Biochemist: The target is a bacterial acyltransferase, with this sequence: MKNIGYFGAKLLYKLKSNDKEVISRYFRSSGMKIGGGCNICCNIMTSEPYLISIGDNVTIAGNVTFVTHDNSISKIDTRYANLFGYVEIGNNCFLGQNVTVLYGVTLANNIIVASGSVVCNSFNEENIIIGGNPAKKIGNWNSLEVKGKCYAMKKREAFEAAENKEYRKFIKRKKM

The starting design is a 71-residue minibinder: SLSLDDIKSITDEQLMELSAAVARMARGDGDVDEEFFRDLKALLDFVKEVKENPGDKKHQEELLRRLVAGR

Predicted structure:
């Protein structure tokens, strides 16, 4: 089943001054369980929206895919039709651009998934960073906090940079 | 922000998709967010008005202002 009306939801989002709750309401109306404070930046297309649960304060970047079923088992043994699984995302998670999450995956709270990752199994440890294909633990939030200070822009600085178009004084190059 | 030009650029295919979404929600089995449905239907009605009356800009700008205000 397609998520009919995402185009309309995006128009309404724009009409409501980019109110992120409009997008959450759209996906809830399609059958997904979604908490408060989420920022969902792509169309999540699935035939089984009722298998997806997303907690509070979750950010999902562009081109993220949730895989809720898999027919591949039928090639191995014709007695089976599909594998199905819930996809459950805890609170305060961040899913980077081009992430794929497979059926049956549960992510605990406070997990950052690096861009381009394929999440094939659950992670129940909090405050971690996972990445790769298949995704594995690659760090803790403490390590991102320390490293990120070189590149981070505080809210006030971001507002000033946007107002004055002077981003250069706040942005550093990645080190080799 | 949404403009009349944004609305006028909506293709017939996109309008059909929006109409179908509103129709499904109107006939749905009851888990539809009522505020979202009302807002989406109001948007659909406005899009139809703009596309059916392309020369009536002053009226359409007034309708857009009311829609932004949440009416």
């Amino acid at each position: 089943m397609k998520n009919i009306g995402y185009f309309g939801a995006k128009l309404l989002y724009k009409l409501k001054s980019n109110d992120k709750e409009v997008i959450s309401r759209y996906f809830r109306s399609s059958g997904m369980k979604i908490g408060g404070g989420c920022n969902i930046c792509c169309n999540i297309m699935t035939s089984e929206p009722y298998l997806i649960s997303i907690g509070d304060n979750v950010t999902i970047a562009g081109n993220v895919t949730f895989v809720t079923h898999d027919n591949s088992i039928s090639k191995i043994d014709t007695r089976y039709a599909n594998l199905f699984g819930y996809v459950e995302i805890g609170n305060n998670c961040f899913l980077g651009q081009n992430v794929t999450v497979l059926y049956g995956v549960t992510l605990a709270n406070n997990i950052i998934v690096a861009s381009g990752s394929v999440v094939c199994n659950s992670f129940n440890e909090e405050n971690i960073i996972i990445g790769g294909n298949p995704a594995k633990k690659i760090g803790n939030w403490n390590s991102l906090e320390v490293k990120g200070k070189c590149y981070a822009m505080k809210k006030r600085e971001a507002f000033e940079a946007a107002e004055n178009k002077e981003y250069r004084k706040f942005i550093k190059r990645k080190k080799m | 922000s949404l403009s009349l030009d944004d609305i006028k650029s909506i293709t017939d295919e996109q309008l059909m998709e929006l109409s179908a979404a509103v129709a499904r929600m109107a006939r749905g089995d009851g888990d539809v967010d009522e505020e979202f449905f009302r807002d989406l239907k109001a948007l659909l009605d406005f899009v139809k008005e703009v596309k059916e009356n392309p020369g009536d800009k002053k009226h359409q700008e007034e309708l857009l202002r009311r829609l932004v205000a949440g009416r």

How does it sit?

Structural biologist: Mainly against the target helix that includes Phe7 to Lys16. The binder's Phe36, Leu40 and Leu43, on its third helix, cover target Gly8, Ala9, Leu11 and Leu12, with Leu2, Ile10, Gln14 and Leu67 alongside. Its Asp6, Asp33, Glu35 and Asp39 form salt bridges to target Lys14, Lys16 and Arg25. Every structure and binding outcome here is computed, not measured. Each round is compared with the best design so far, the parent sequence.

Biochemist: Briefly: L18F and predicted binding?

Structural biologist: Essentially no effect, so the parent sequence stays. Leu18, on the binder's second helix, only grazes target Gly8, while phenylalanine lies against Gly8 and Leu11. Binder Leu40 gains target Leu12, but Phe36 loses Ala9, so the changes may cancel.

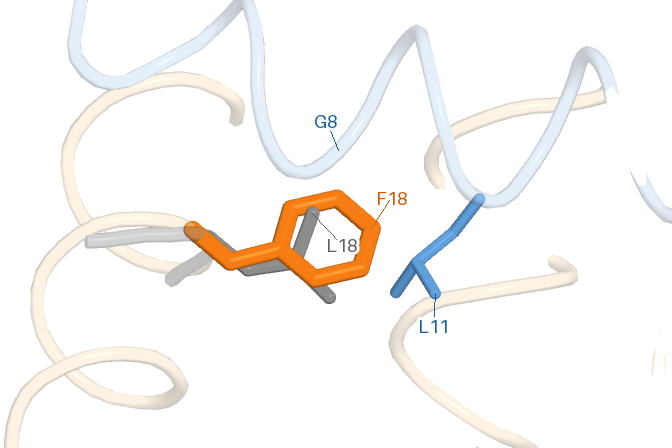
L18F beside target Gly8 and Leu11, with the old side chain gray, the new one orange and target residues blue. In every panel, a dashed line is a polar contact in that particular model; the text follows the consensus of the predictions, so the two can differ.

Biochemist: Does L40M bring about stronger binding than the parent sequence's?

Structural biologist: No, predicted binding is about level, and the swap is left out. Leucine touches target Gly8, and the longer methionine also reaches Ala9 and Leu12. Elsewhere, binder Phe36 trades target Ala9 for Ser29, and Leu2 leaves Lys14, perhaps offsetting the wider coverage.

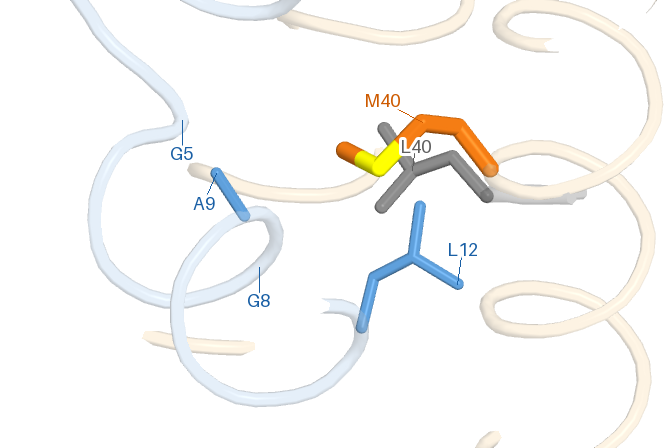
L40M with target Gly5, Gly8, Ala9 and Leu12.

Biochemist: In your opinion, does I10V/E17D/R24F push affinity up or down?

Structural biologist: Up, by prediction, and all three swaps enter the parent sequence. In a binder loop, Val10 keeps target Phe7 but gives up isoleucine's contact with Leu11. On the second helix, Glu17 and Arg24 only skimmed the target. Now Asp17 hydrogen-bonds to the backbone of target Gly5, and Phe24 rests against Ile4. Either could help, but the swaps came together, so none can take the credit.

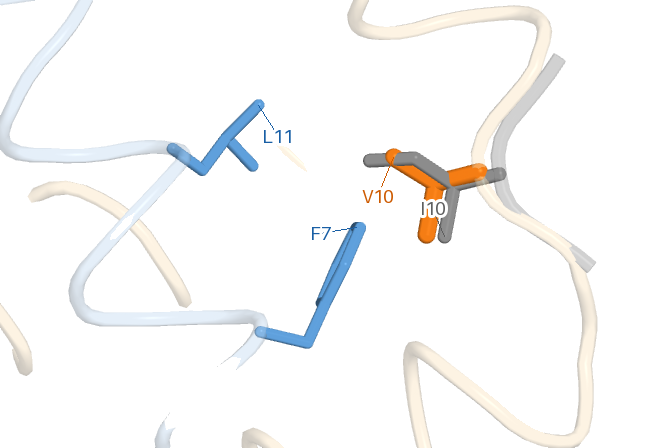
I10V with target Phe7 and Leu11.

Biochemist: What does I7H do to binding?

Structural biologist: Next to nothing in the prediction, so Ile7 stays. From the binder's first helix it just brushes target Leu11, and histidine makes no lasting contact. Binder Glu35, Leu43 and Leu64 gain contacts while Leu2 loses target Lys14. Position 7 seems peripheral.

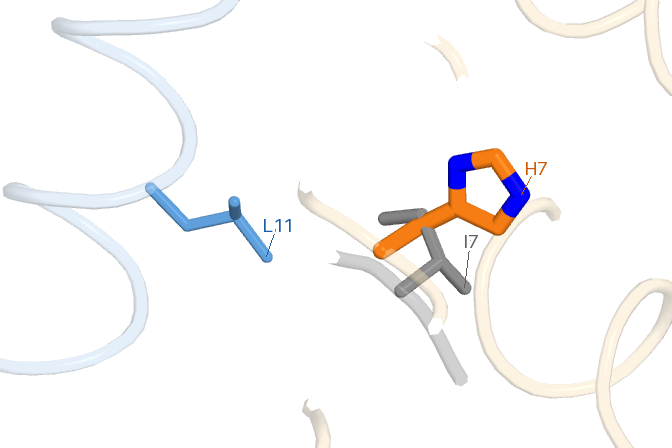
I7H near target Leu11.

Biochemist: Does E35P strengthen binding?

Structural biologist: No, modelled binding weakens, and Glu35 is kept. Its salt bridge to target Arg25 disappears, and proline offers no stable contact instead. Binder Asp33 also loses its backbone hydrogen bond to target Ser29, and Phe36 loses Ala9. The missing charge may be responsible, or proline may disturb the third helix.

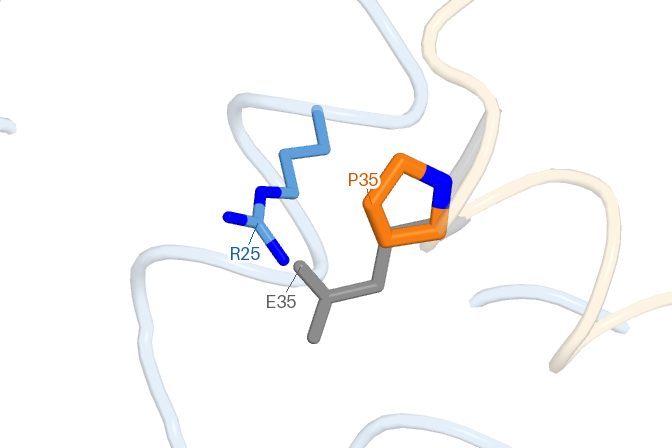
E35P with target Arg25.

Biochemist: Would you say D39L moves affinity up or down?

Structural biologist: Down, as computed, so Asp39 remains. It touches target Leu12 and forms a salt bridge with Lys16. Leucine touches both, plus Leu15, but cannot pair with a charge. Binder Arg71 gains a hydrogen bond to target Leu15's backbone, while Asp33 and Phe36 lose contacts. I infer that the charge pair is worth more here than extra hydrophobic surface.

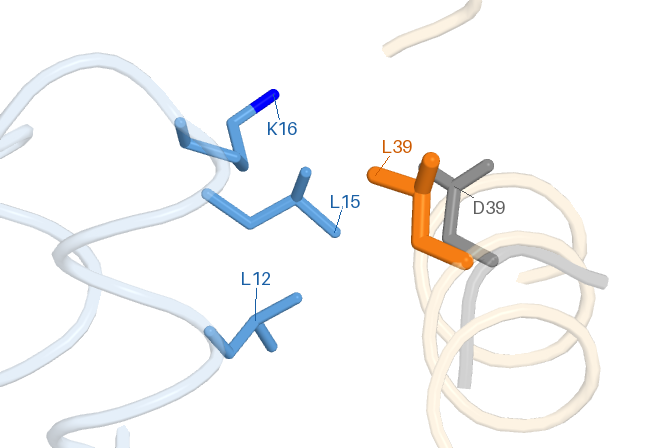
D39L with target Leu12, Leu15 and Lys16, the old binder laid onto the new pose.

Biochemist: Briefly, K57I?

Structural biologist: No real predicted effect, and it is not adopted. Neither lysine nor isoleucine at this spot on the binder's fourth helix keeps contact with the target, which probably explains the indifference.

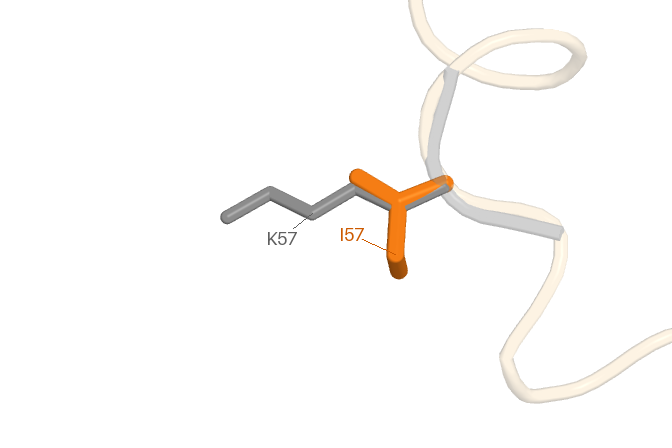
K57I, with no target residue close enough to draw.

Biochemist: Does L40M give stronger binding on the current parent sequence?

Structural biologist: Yes, stronger binding is predicted, and Met40 is carried forward. As before, it extends leucine's contact with target Gly8 to Ala9 and Leu12. A flexible hydrophobic chain plausibly suits the shallow surface over glycine and alanine. The gain comes although binder Asp33 loosens from target Arg25 and Ser29, and Phe36 from Ala9. The parent sequence now includes I10V/E17D/R24F, but the contacts don't show why that should matter.

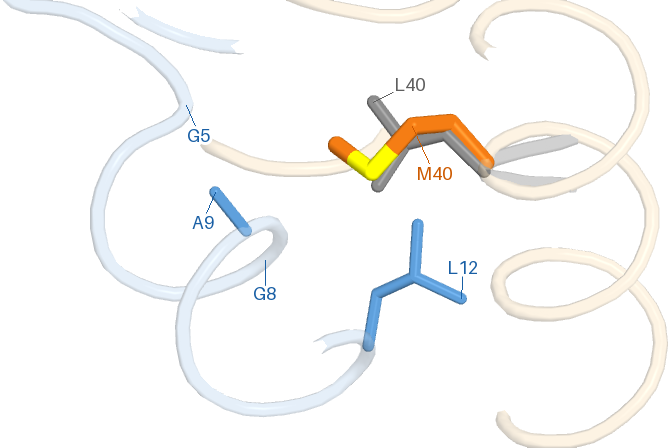
L40M with target Gly5, Gly8, Ala9 and Leu12.

Biochemist: What is your view of Q14E/F24R/L43V: affinity up or down?

Structural biologist: Down in the model, so none is kept. Binder Glu14 touches target Phe7 as glutamine did, and the smaller Val43 still meets Leu11 and Leu12. Phe24, which lies against target Met1 in this parent sequence, becomes an arginine that only grazes Lys2 and Ile4. Binder Asp17 also loses its hydrogen bond to Gly5. Looser packing may contribute, but the swaps can't be separated.

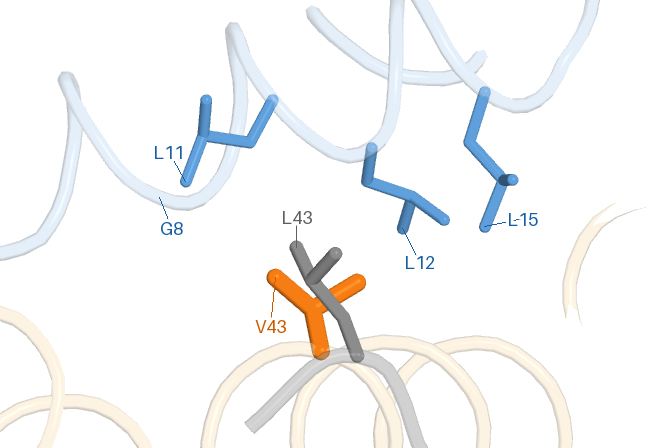
L43V with target Gly8, Leu11, Leu12 and Leu15.

Biochemist: And M40N?

Structural biologist: It severely impairs predicted binding, and Met40 stays. Methionine covers target Gly8, Ala9 and Leu12, whereas the asparagine variant cannot be placed reliably on the target. Presumably a short polar amide is costly to bury on a nonpolar patch that accepts both leucine and methionine.

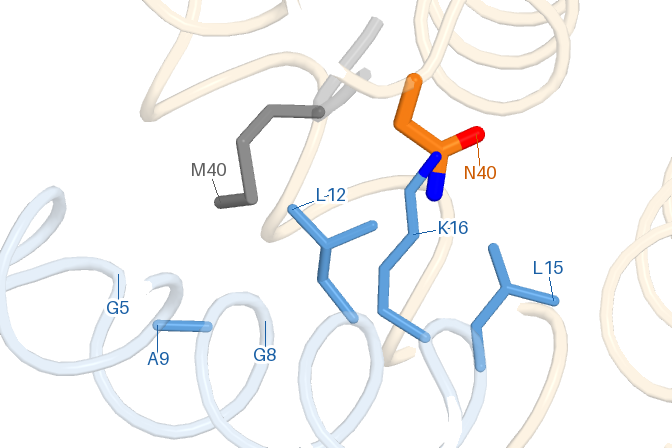
M40N laid onto the earlier design's pose, with target Gly5, Gly8, Ala9, Leu12, Leu15 and Lys16.

Biochemist: Does L67F bind more strongly than the parent sequence?

Structural biologist: No, computed binding weakens, so Leu67 is retained. Both side chains meet target Leu15 from the binder's fourth helix, and binder Leu43 and Arg71 even gain contacts with Gly8 and Leu15. The contacts don't explain the decline, though a rigid ring may fit less well than leucine.

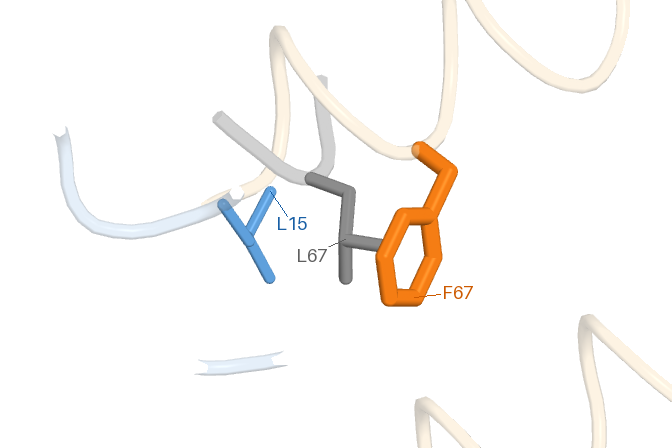
L67F with target Leu15.

Biochemist: Which way do you think L43Y sends affinity?

Structural biologist: Sharply down, by prediction, and the swap is dropped. Binder Leu43 nestles against target Leu11 and Leu12, but with tyrosine no trustworthy binding arrangement emerges. Since the smaller valine kept those contacts, I suspect the large ring and its hydroxyl cannot be accommodated.

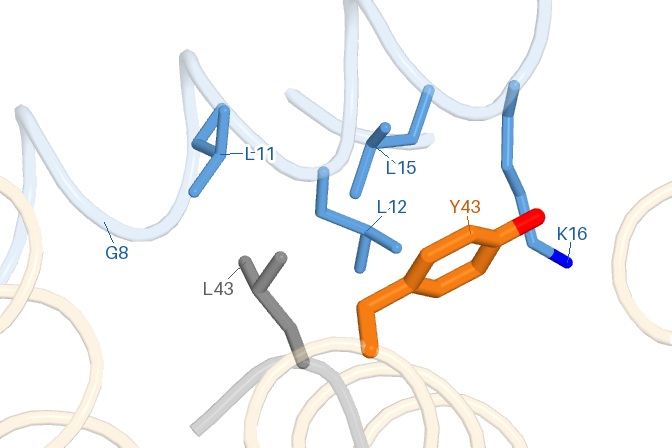
L43Y with target Gly8, Leu11, Leu12, Leu15 and Lys16.

Biochemist: Briefly, D33N and binding?

Structural biologist: Little predicted change, so Asp33 stays. This binder loop residue gives up its salt bridge to target Arg25, but asparagine still leans on that arginine, and neighbouring Val32 picks up target Ser29. Perhaps the charge is dispensable while binder Glu35 is available to pair with Arg25.

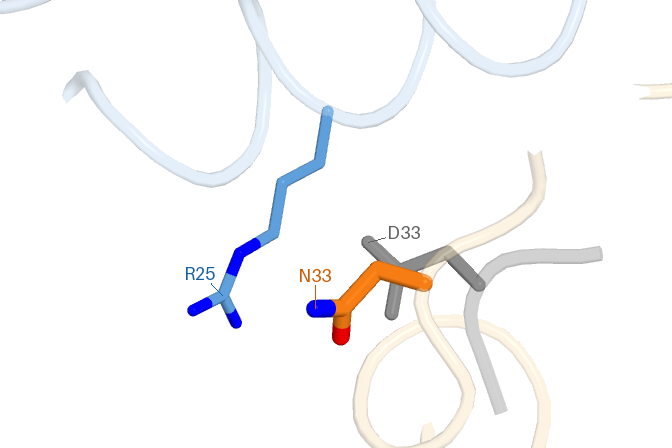
D33N with target Arg25.

Biochemist: Does L67Y produce stronger binding?

Structural biologist: No, far weaker binding is predicted, and Leu67 remains. Tyrosine still touches target Leu15, with the same gains at binder Leu43 and Arg71 that phenylalanine gave, but Asp17 loses its hydrogen bond to target Gly5. Both rings fare worse than leucine, suggesting a shape problem that the hydroxyl may aggravate.

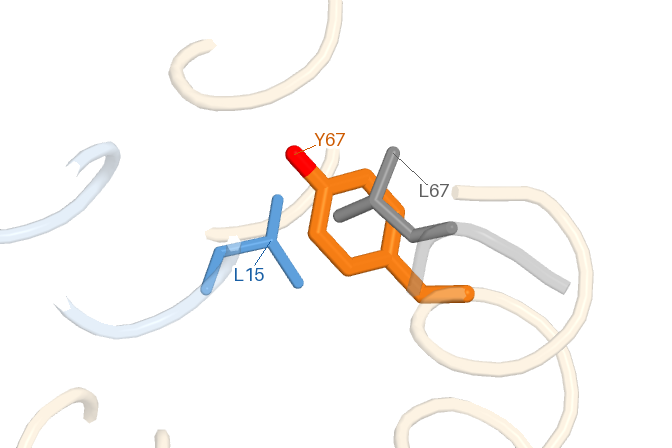
L67Y with target Leu15.

Biochemist: I'd welcome your opinion on L18F in the present parent sequence. Up or down?

Structural biologist: Predicted affinity goes up, and Phe18 joins the parent sequence. Leucine scarcely reaches target Gly8, while the ring settles against it. Glycine has no side chain, so a flat ring can approach the helix backbone closely. The swap was neutral in the starting design, so its value appears to depend on the surrounding sequence.

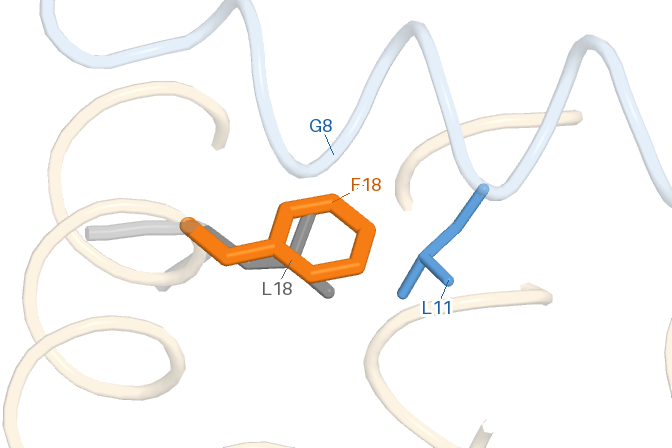
L18F with target Gly8 and Leu11.

Biochemist: In short, what about F24R/V68K/G70S?

Structural biologist: Hardly any effect on modelled binding, so the parent sequence stands. Binder Arg24 gives up phenylalanine's contact with target Met1 and just skims Lys2 and Ile4. On the fourth helix, Lys68 lies against target Leu15, which valine only brushed. Loop position 70 stays clear of the target as glycine or serine. Binder Arg71 also approaches target Lys16, a like charge. Gains and losses may cancel, but Phe24 does not look indispensable.

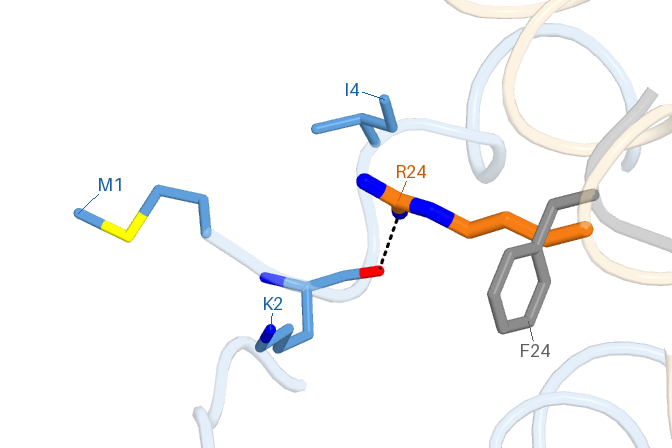
F24R with target Met1, Lys2 and Ile4.

Biochemist: Does D6E bring stronger binding than the parent sequence's?

Structural biologist: Yes, the prediction is stronger, and Glu6 is kept. Asp6, on the binder's first helix, already forms a salt bridge with target Lys14. Glutamate preserves it and also lies along the lysine. Its extra methylene probably adds packing without sacrificing the charge pair.

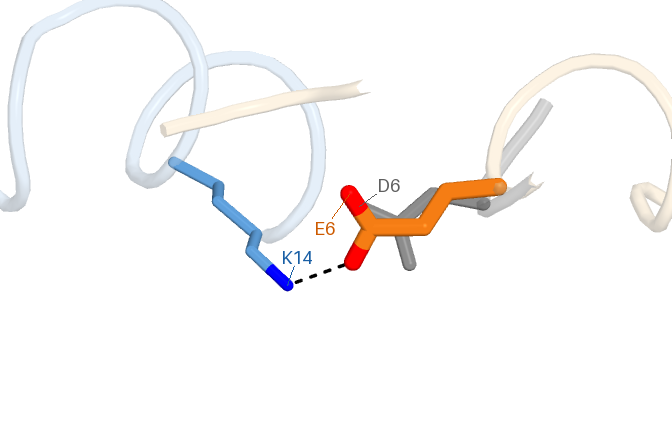
D6E with target Lys14.

Biochemist: Which design is best overall?

Structural biologist: The one carrying D6E/I10V/E17D/L18F/R24F/L40M. It is predicted to bind far better than the starting design, with a confidently modelled interface.

Its sequence is: SLSLDEIKSVTDEQLMDFSAAVAFMARGDGDVDEEFFRDMKALLDFVKEVKENPGDKKHQEELLRRLVAGR

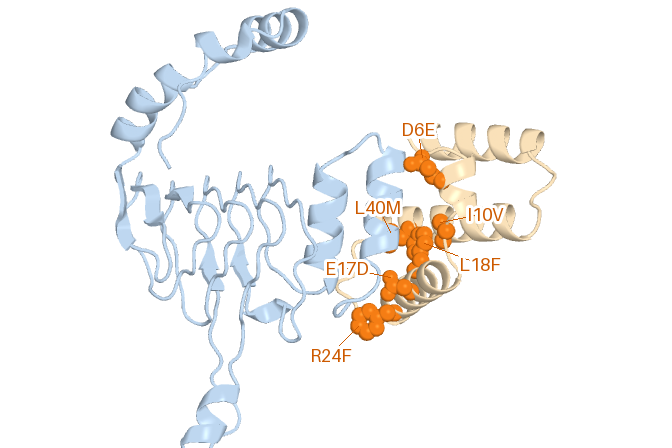
The whole final complex, with the target pale blue, the binder pale orange and side chains that differ from the start as orange spheres.

Biochemist: So what does this target want from a binder?

Structural biologist: The predictions favor a well-fitted hydrophobic centre over target Gly8, Ala9, Leu11, Leu12 and Leu15. On the binder, that means phenylalanine at 18, methionine at 40 and leucine at 43 and 67, with the first two helping only after other swaps. Binder Phe36 spans target Leu12, Arg25, Tyr26 and Ser29, and Leu2 covers Leu11 to Leu15, though neither was varied.

Around that centre, they favor acids facing the target's positive charges: binder Glu6 at Lys14, Asp39 at Lys16 and Glu35 at Arg25, with Asp33's charge apparently optional. Binder Asp17, Ala21, Phe24 and Met25 engage the target's N-terminal loop, and Val10 and Gln14 meet Phe7, but their separate contributions are unresolved.

They argue against asparagine at binder position 40, tyrosine at 43, aromatic rings at 67, proline at 35 and trading the acid at 39 for leucine. More contact alone does not guarantee better predicted binding, so each side chain should match the shape and charge of the patch it faces.